The target is UPF0102 protein GX148_01630 from Clostridia.

Target sequence: MNNSTFGRAGEEKAAAFLKIKGYKIIAVNYSSSGGEIDIVAFKRGTLSFTEVKSRSGDGFGLPHEAVDQAKQAKIKKAADGFLREQAAENKIPVYSKLLKRNIYRRIKKRRFDIVEVHMTRNLEAEHINIIENAF

Starting nanobody, the first template: EVQLVESGGGLVQPGGSLRLSCAASGFTISSAIMAWFRQAPGKEREFVAESFRDDPTEYGASVVGRFTMSRDDSKNTVYLQMNSLRAEDTAVYYCAAFRLLSGGTLRSYWGQGTLVTVSS

Co-folded model of the target and the binder:
Amino acid sequence: MNNSTFGRAGEEKAAAFLKIKGYKIIAVNYSSSGGEIDIVAFKRGTLSFTEVKSRSGDGFGLPHEAVDQAKQAKIKKAADGFLREQAAENKIPVYSKLLKRNIYRRIKKRRFDIVEVHMTRNLEAEHINIIENAF
Amino acid sequence: EVQLVESGGGLVQPGGSLRLSCAASGFTISSAIMAWFRQAPGKEREFVAESFRDDPTEYGASVVGRFTMSRDDSKNTVYLQMNSLRAEDTAVYYCAAFRLLSGGTLRSYWGQGTLVTVSS
């Protein structure tokens, strides 16, 4: 299994986790301003810029891995880019099933989160958790 | 205790239609992301469709416009209506469920699959 296949599987599991937790997925693998964001998600006014950390084997229960400061800066630049490019007037389109169309929701708060995904070798997720306000 | 049982596969001519069913037991489908995947011989498993609560149903690019997924919560069953079938749709079709259990475990469940063959 190559690294891009493993990382993609982790990102898919993280997206499933966020959906079940009530987030709407706005973007995946968003690139802007020299940085990348794994997942952009929205829930009740909060826009989460989420970094996915995948690991396998016996990493469960170890201290959470930090995102180094250089990576944090790139993510923050990409987040600023996202806001300029996709969030006119501090609003984003979110699909409303009741109205059967996109409606614009105001961004009240932005947050930089980490979703940790502990996977088996066959790409199943054993455990997923979110660290809100991770940086 | 969780089971997913697919049915409805078979042989169909190009341009034809087929409806797959997936009956779930051991959990309530309204609480899970339900999905269809397929795998043709020699190829990687491919996403086909997924449904979660009131979210819009999502489809793989190769099937959008031709396939329709639906849920019947009262029968704990999901369906895949496949129209305008092509030879390239020949595959084993798998029903999947993704459940977030207490304690943060995201568990995947898979059926045994049902074979769809599109051939003249």
């Amino acid at each position: 299994m190559n690294n891009s296949t493993f990382g993609r599987a982790g990102e898919e599991k993280a997206a499933a986790f966020l959906k079940i937790k009530g987030y709407k997925i706005i973007a995946v693998n968003y690139s802007s301003s020299g940085g990348e964001i794994d997942i952009v998600a929205f829930k009740r006014g909060t826009l989460s810029f989420t970094e996915v950390k995948s690991r396998s084997g016996d990493g469960f229960g170890l201290p959470h891995e930090a995102v180094d400061q250089a990576k944090q800066a790139k993510i923050k630049k990409a987040a600023d880019g996202f806001l300029r490019e996709q969030a006119a007037e501090n609003k984003i389109p979110v699909y409303s099933k009741l109205l059967k169309r996109n409606i614009y929701r105001r961004i009240k708060k932005r947050r930089f989160d980490i979703v940790e995904v502990h996977m088996t070798r066959n790409l199943e997720a054993e455990h997923i958790n979110i660290i809100e306000n991770a940086f | 205790e969780v089971q997913l049982v697919e049915s409805g596969g078979g042989l169909v001519q190009p341009g034809g239609s087929l409806r797959l069913s997936c009956a779930a037991s051991g959990f309530t489908i309204s609480s899970a992301i339900m999905a269809w995947f397929r795998q043709a011989p020699g190829k990687e498993r491919e996403f086909v469709a997924e449904s979660f609560r009131d979210d819009p149903t999502e489809y793989g690019a190769s099937v959008v416009g031709r396939f329709t997924m639906s849920r019947d919560d009262s029968k704990n069953t999901v369906y895949l209506q496949m129209n305008s079938l092509r030879a390239e749709d020949t595959a084993v079709y798998y029903c999947a469920a993704f459940r977030l259990l207490s304690g943060g475990t995201l568990r995947s469940y898979w059926g045994q699959g049902t074979l769809v063959t599109v051939s003249s």

Nobody has measured binding here: the structures and the effects of every mutation are the output of a prediction model.

True or false: mutating isoleucine 33 to histidine would boost the binder's predicted affinity for the target. False; predicted affinity goes down, and by a lot. Ile33 sits in CDR1 (numbering runs straight along each chain as shown), where it rests against the target's Ala16, Lys19 and Ile20. With His33, the model no longer places the binder with confidence. A likely reason is that histidine is too polar for a spot where isoleucine offered only grease. The template stays as it was.

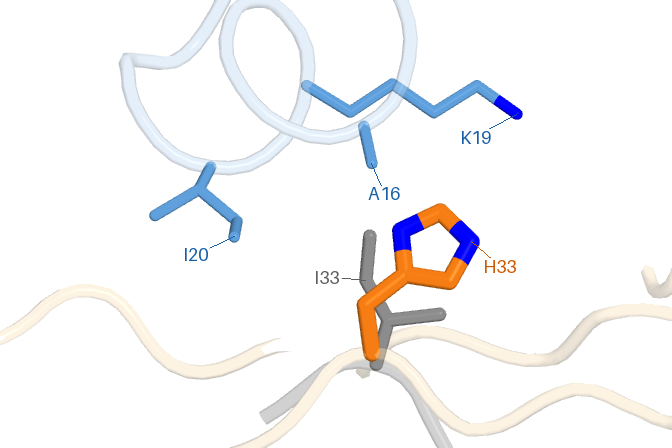
Isoleucine 33 to histidine, with the old side chain in gray, the new one in orange and the target's Ala16, Lys19 and Ile20 in blue. Here and below, any dashes link polar atoms that lie close in one sampled model; a bond that most other predictions lack is treated as absent in the text.

Does the aspartate 55 to isoleucine variant lose predicted affinity for the target? Yes, some is lost. In the template, Asp55 in CDR2 forms a salt bridge with the target's Lys24. Ile55 finds no lasting partner, probably because it has no charge to offer a lysine. CDR3 shifts too: Gly103 and Thr105 of the binder lose their hydrogen bonds to the target's His127 and Glu126, while Leu106 and Arg107 pick up new contacts nearby. Asp55 is kept.

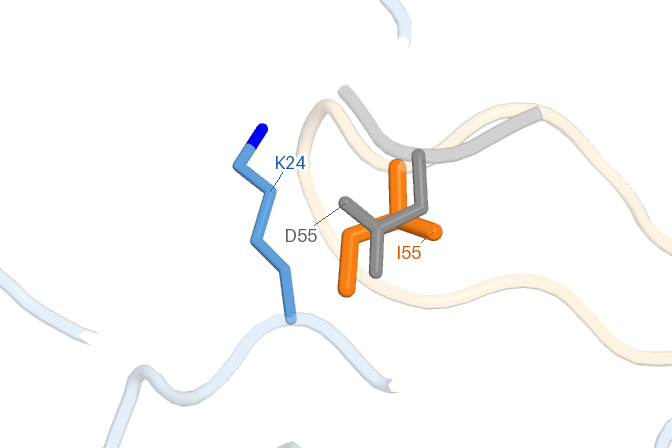
Aspartate 55 to isoleucine, shown with the target's Lys24.

I hope you don't mind my asking, but do isoleucine 33 to leucine and phenylalanine 52 to glutamine, made together, reduce how well the binder is predicted to hold the target? Yes, the predicted hold is reduced. Leu33 keeps only Ala16 of Ile33's three target neighbors. In CDR2, Phe52 lies against the target's Lys19 and Ile20, and Gln52 just grazes them. Binder residues Phe37 and Arg45 gain contacts with the target's Glu12, but that doesn't make up the difference. Polar glutamine may suit this greasy patch poorly, though the pair can't show which mutation costs more. Neither is carried forward.

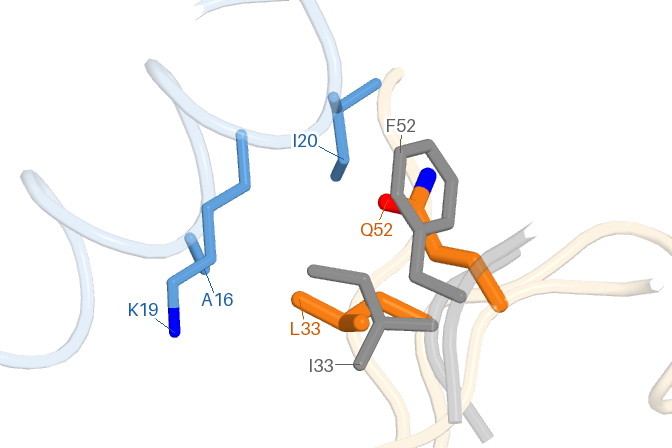
Isoleucine 33 to leucine and phenylalanine 52 to glutamine, near the target's Ala16, Lys19 and Ile20.

True or false: isoleucine 33 to valine, arginine 53 to glutamine and serine 108 to glycine would together boost predicted affinity for the target. False; it falls sharply. In the template, Ile33 has its usual three neighbors, Arg53 in CDR2 only brushes the target's Ile20, and Ser108 in CDR3 hydrogen-bonds to the target's Lys13 and Glu124. The model can't settle on a pose for the triple mutant. Glycine has no side chain to replace serine's hydrogen bonds, which may contribute, but the three mutations can't be separated. The template is unchanged.

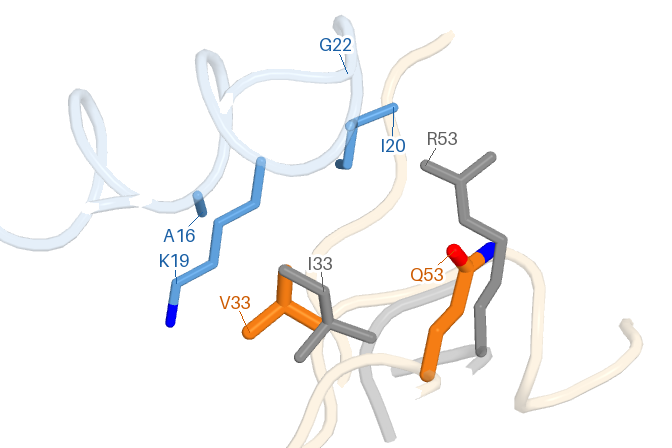
Isoleucine 33 to valine and arginine 53 to glutamine, with the target's Ala16, Lys19, Ile20 and Gly22.

Does the phenylalanine 98 to valine variant lose predicted affinity for the target? No, it gains some. Phe98, in CDR3, has only loose contact with the target's Lys13 and Ile20. Val98 nestles against the target's Phe6 instead, and the whole pose shifts: the binder's Ala35 and Phe37 also reach Phe6, and Ile33 reaches Thr5. Some contacts disappear, including Asp54's with Lys97 and Ser108's hydrogen bond to Lys13. Perhaps the smaller side chain makes room for the binder to gather around Phe6. Val98 joins the template.

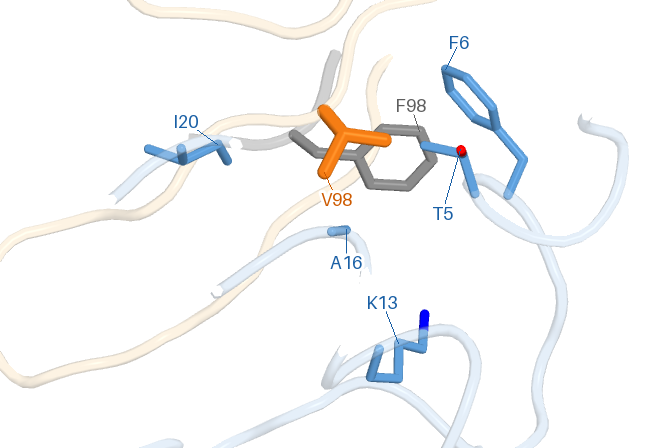
Phenylalanine 98 to valine, among the target's Thr5, Phe6, Lys13, Ala16 and Ile20.

Would you mind if I asked whether aspartate 54 to tyrosine, valine 98 to histidine and serine 108 to asparagine, combined, reduce the predicted hold on the target? Yes, it is reduced. Oddly, His98 touches more than Val98 did: it adds Thr5 and Ala16 to Phe6, plus a hydrogen bond to the backbone of Thr5. Tyr54 hovers near the same target residues as Asp54 (Lys24, Tyr95 and Lys97), and Asn108 makes only glancing contacts. The contacts don't explain this result, and the mutations weren't tested apart. Val98 and its neighbors stay.

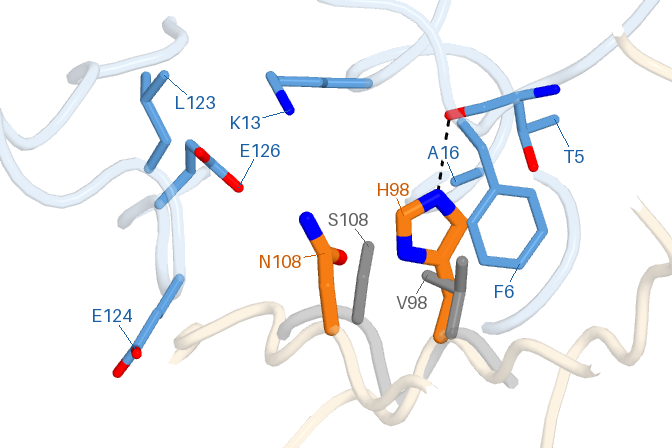
Valine 98 to histidine and serine 108 to asparagine, beside target residues including Thr5, Phe6, Lys13 and Glu124.

True or false: changing leucine 106 to isoleucine would boost predicted affinity for the target. False; predicted affinity goes down. Leu106, in CDR3, lies against the target's Lys13, Ala125 and Ile128, and its backbone pairs with that of Ala125. Ile106 touches Phe17 and Ile128, and its backbone pairs with Glu126 instead. The two side chains are equally greasy, so the difference probably lies in shape: isoleucine branches closer to the backbone. Leu106 remains in the template.

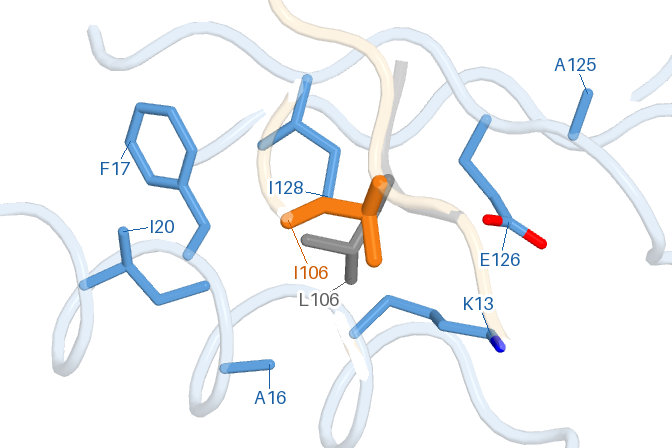
Leucine 106 to isoleucine, near target residues including Lys13, Phe17, Ala125 and Ile128.

Does the variant with phenylalanine 52 to serine and alanine 96 to aspartate lose predicted affinity for the target? Yes, a great deal. Phe52 had been covering the target's Lys19 and Ile20, while Ala96, in CDR3, sat against Phe6. With both replaced, no trustworthy pose emerges. A charged aspartate facing Phe6 looks like a poor match, and serine is too small to cover what phenylalanine did, but the blame can't be divided. Both mutations are dropped.

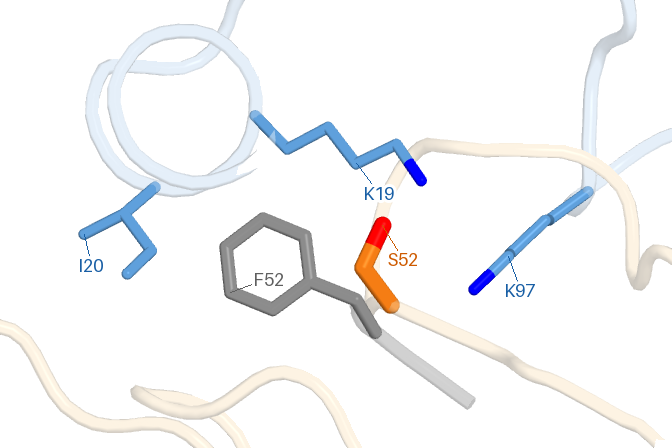
Phenylalanine 52 to serine, by the target's Lys19, Ile20 and Lys97.

Forgive the question, but do tyrosine 59 to histidine and threonine 105 to isoleucine, taken together, reduce how well the binder is predicted to hold the target? No, the predicted hold is practically unaffected. Tyr59, in CDR2, barely reached the target's Met1, and His59 reaches nothing steadily. Thr105, in CDR3, gives up its side chain's hydrogen bond to the backbone of Glu126, and Ile105 only skims Ala125 and Glu126. That hydrogen bond may matter little, unless one mutation masks the other. With no gain, the template carries on unchanged.

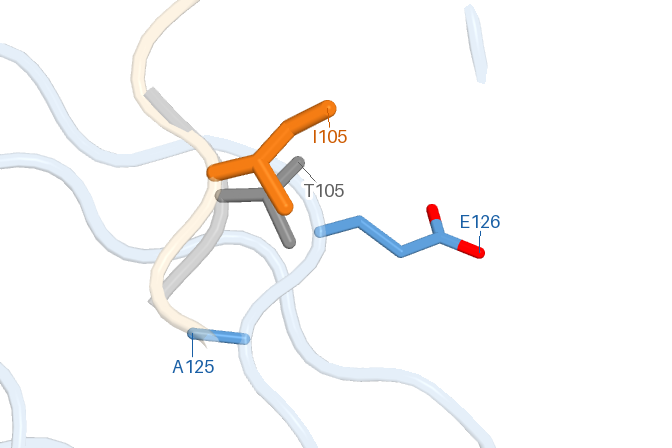
Threonine 105 to isoleucine, with the target's Ala125 and Glu126.

True or false: serine 31 to glycine, glutamate 58 to aspartate and leucine 106 to isoleucine would together boost predicted affinity for the target. False; it drops. Residue 31, in CDR1, brushes the target's Ile20 before and after. In CDR2, Glu58 grazes Met1, and Asp58 grazes Lys19. Ile106 again trades Lys13 and Ala125 for Phe17, and this time its backbone pairing is lost. Since leucine 106 to isoleucine also did worse alone, it is a plausible source of the loss. The template is kept.

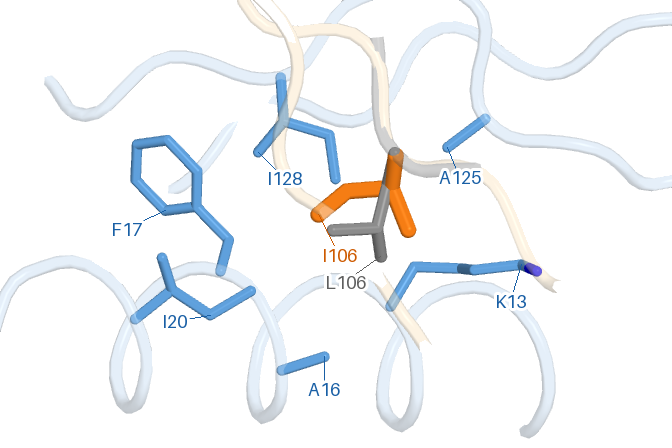
Leucine 106 to isoleucine in the triple mutant, with target residues including Lys13, Phe17, Ala125 and Ile128.

Does the variant combining phenylalanine 52 to leucine, valine 98 to isoleucine and glycine 104 to lysine lose predicted affinity for the target? No, it gains affinity, by the model's reckoning. Leu52 keeps Lys19 but lets go of Ile20. Ile98 holds Phe6 and adds Thr5, perhaps because it is slightly larger than valine. Lys104, in CDR3, preserves the backbone pairing with the target's Ile128. Nearby, Arg53 now hydrogen-bonds to the backbone of Lys19. Which mutation helps most is unknown, so all three enter the template together.

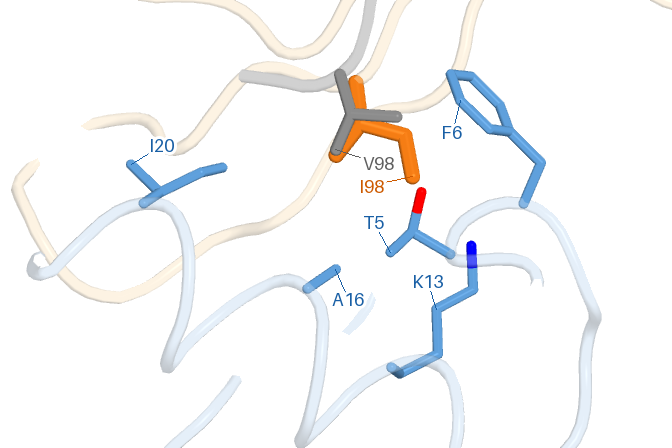
Valine 98 to isoleucine, around the target's Thr5, Phe6, Lys13, Ala16 and Ile20.

May I ask whether arginine 107 to proline reduces the predicted hold on the target? Yes, severely. Arg107, in CDR3, lies along the target's Ala125. With Pro107, the model loses confidence in where the binder sits. Proline's rigid ring may force this stretch of the loop out of shape, beyond simply removing arginine's long side chain. Arg107 stays.

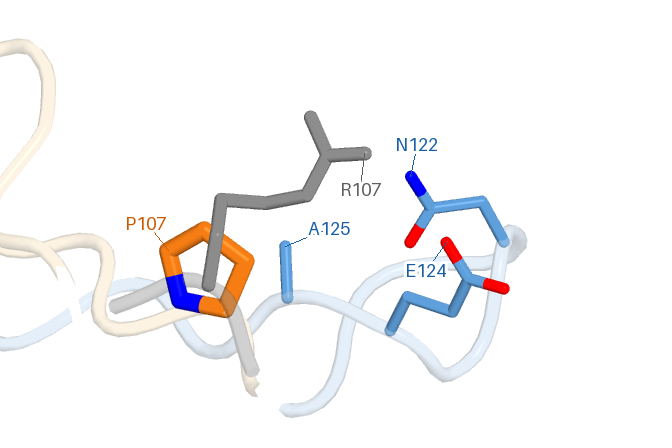
Arginine 107 to proline, laid onto the earlier design's pose beside the target's Asn122, Glu124 and Ala125.

True or false: returning leucine 52 to phenylalanine would boost predicted affinity for the target. False; it stays about level. Phe52 recovers the contact with Ile20 that Leu52 lacks and keeps Lys19. In exchange, Arg53 loses its hydrogen bonds to the backbones of Lys19 and Ile20, and Arg107 leaves Ala125. These changes may roughly cancel. The result also suggests that leucine 52 wasn't the main source of the earlier triple mutant's gain. The template keeps Leu52.

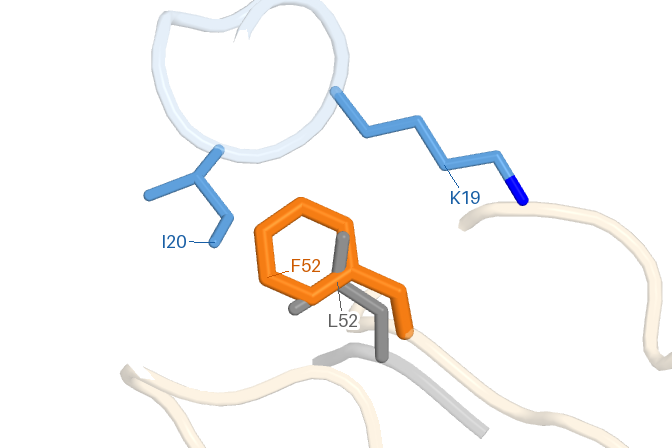
Leucine 52 to phenylalanine, against the target's Lys19 and Ile20.

Does the leucine 106 to phenylalanine variant lose predicted affinity for the target? Yes, heavily. Leu106 now touches the target's Lys13, Phe17 and Ile128. Phe106 keeps Lys13 and Ile128, swaps Phe17 for Ala16 and Glu126, and retains the backbone pairing with Glu126. Elsewhere, the binder's Trp110 comes away from Phe6. The bulkier ring may be too large for this site, even though its own contacts don't look poorer. Leu106 is retained.

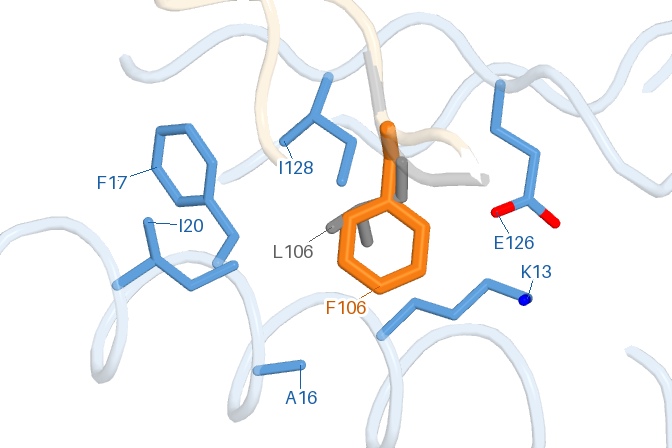
Leucine 106 to phenylalanine, near target residues including Lys13, Ala16, Phe17 and Ile128.

If it isn't too forward, do threonine 57 to proline and lysine 104 to asparagine, as a pair, reduce how well the binder is predicted to hold the target? No, the predicted hold becomes firmer. Residue 57, in CDR2, has no steady target contact either way. Asn104 keeps the backbone pairing with Ile128 and also rests on Phe17 and Ile128, perhaps because it is shorter than lysine and uncharged. Asp54 and Asp55 both gain salt bridges with Lys97, while Arg107 loses Ala125. The credit can't be split, so both mutations join the template.

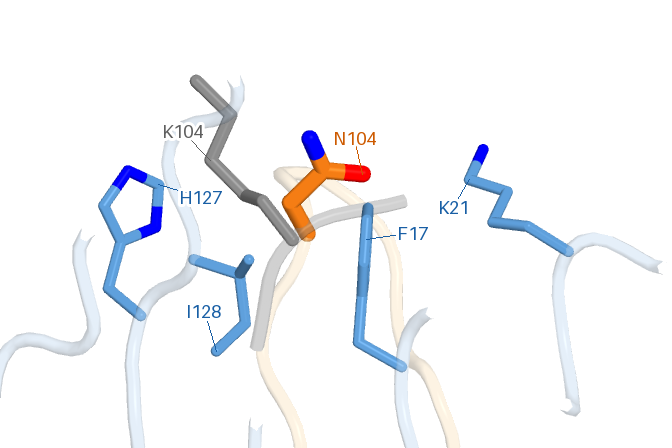
Lysine 104 to asparagine, with the target's Phe17, Lys21, His127 and Ile128.

That last candidate is the best overall, and it is predicted to be far better than the starting nanobody. It differs from it by leucine 52, proline 57, isoleucine 98 and asparagine 104.

Final nanobody: EVQLVESGGGLVQPGGSLRLSCAASGFTISSAIMAWFRQAPGKEREFVAESLRDDPPEYGASVVGRFTMSRDDSKNTVYLQMNSLRAEDTAVYYCAAIRLLSGNTLRSYWGQGTLVTVSS

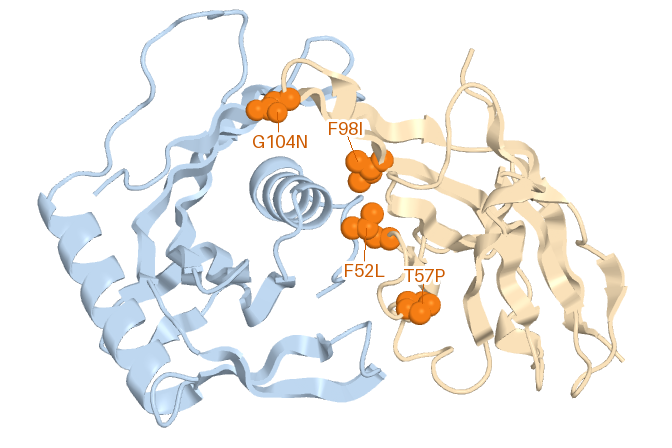
The whole final complex, with the target in pale blue, the binder in pale orange and the side chains that differ from the start as orange spheres.

So what does this target want from a binder? The predictions favor a greasy center with acidic residues beside it. Position 33 seems to want isoleucine: histidine fails on its own, while leucine and valine did poorly only in combinations. Position 98 favors a compact, greasy side chain against Phe6, with valine better than phenylalanine and isoleucine part of a further gain. Position 106 is the fussiest, preferring leucine to both isoleucine and phenylalanine. Position 52 accepts leucine or phenylalanine about equally, while polar replacements appeared only in losing combinations.

Around that center, the target's lysines call for negative charge. Aspartate 55 has the clearest support, and aspartate 54 and glutamates 50 and 58 also form predicted salt bridges in the final design, though none of those three was tested alone. At position 104, asparagine looks promising while the backbone pairing with Ile128 is kept, but its benefit was never isolated.

The predictions advise against proline at 107, and more tentatively against a charge at 96, next to Phe6. They also warn against counting contacts: histidine 98 and phenylalanine 106 kept or added plenty, yet their candidates still fell behind.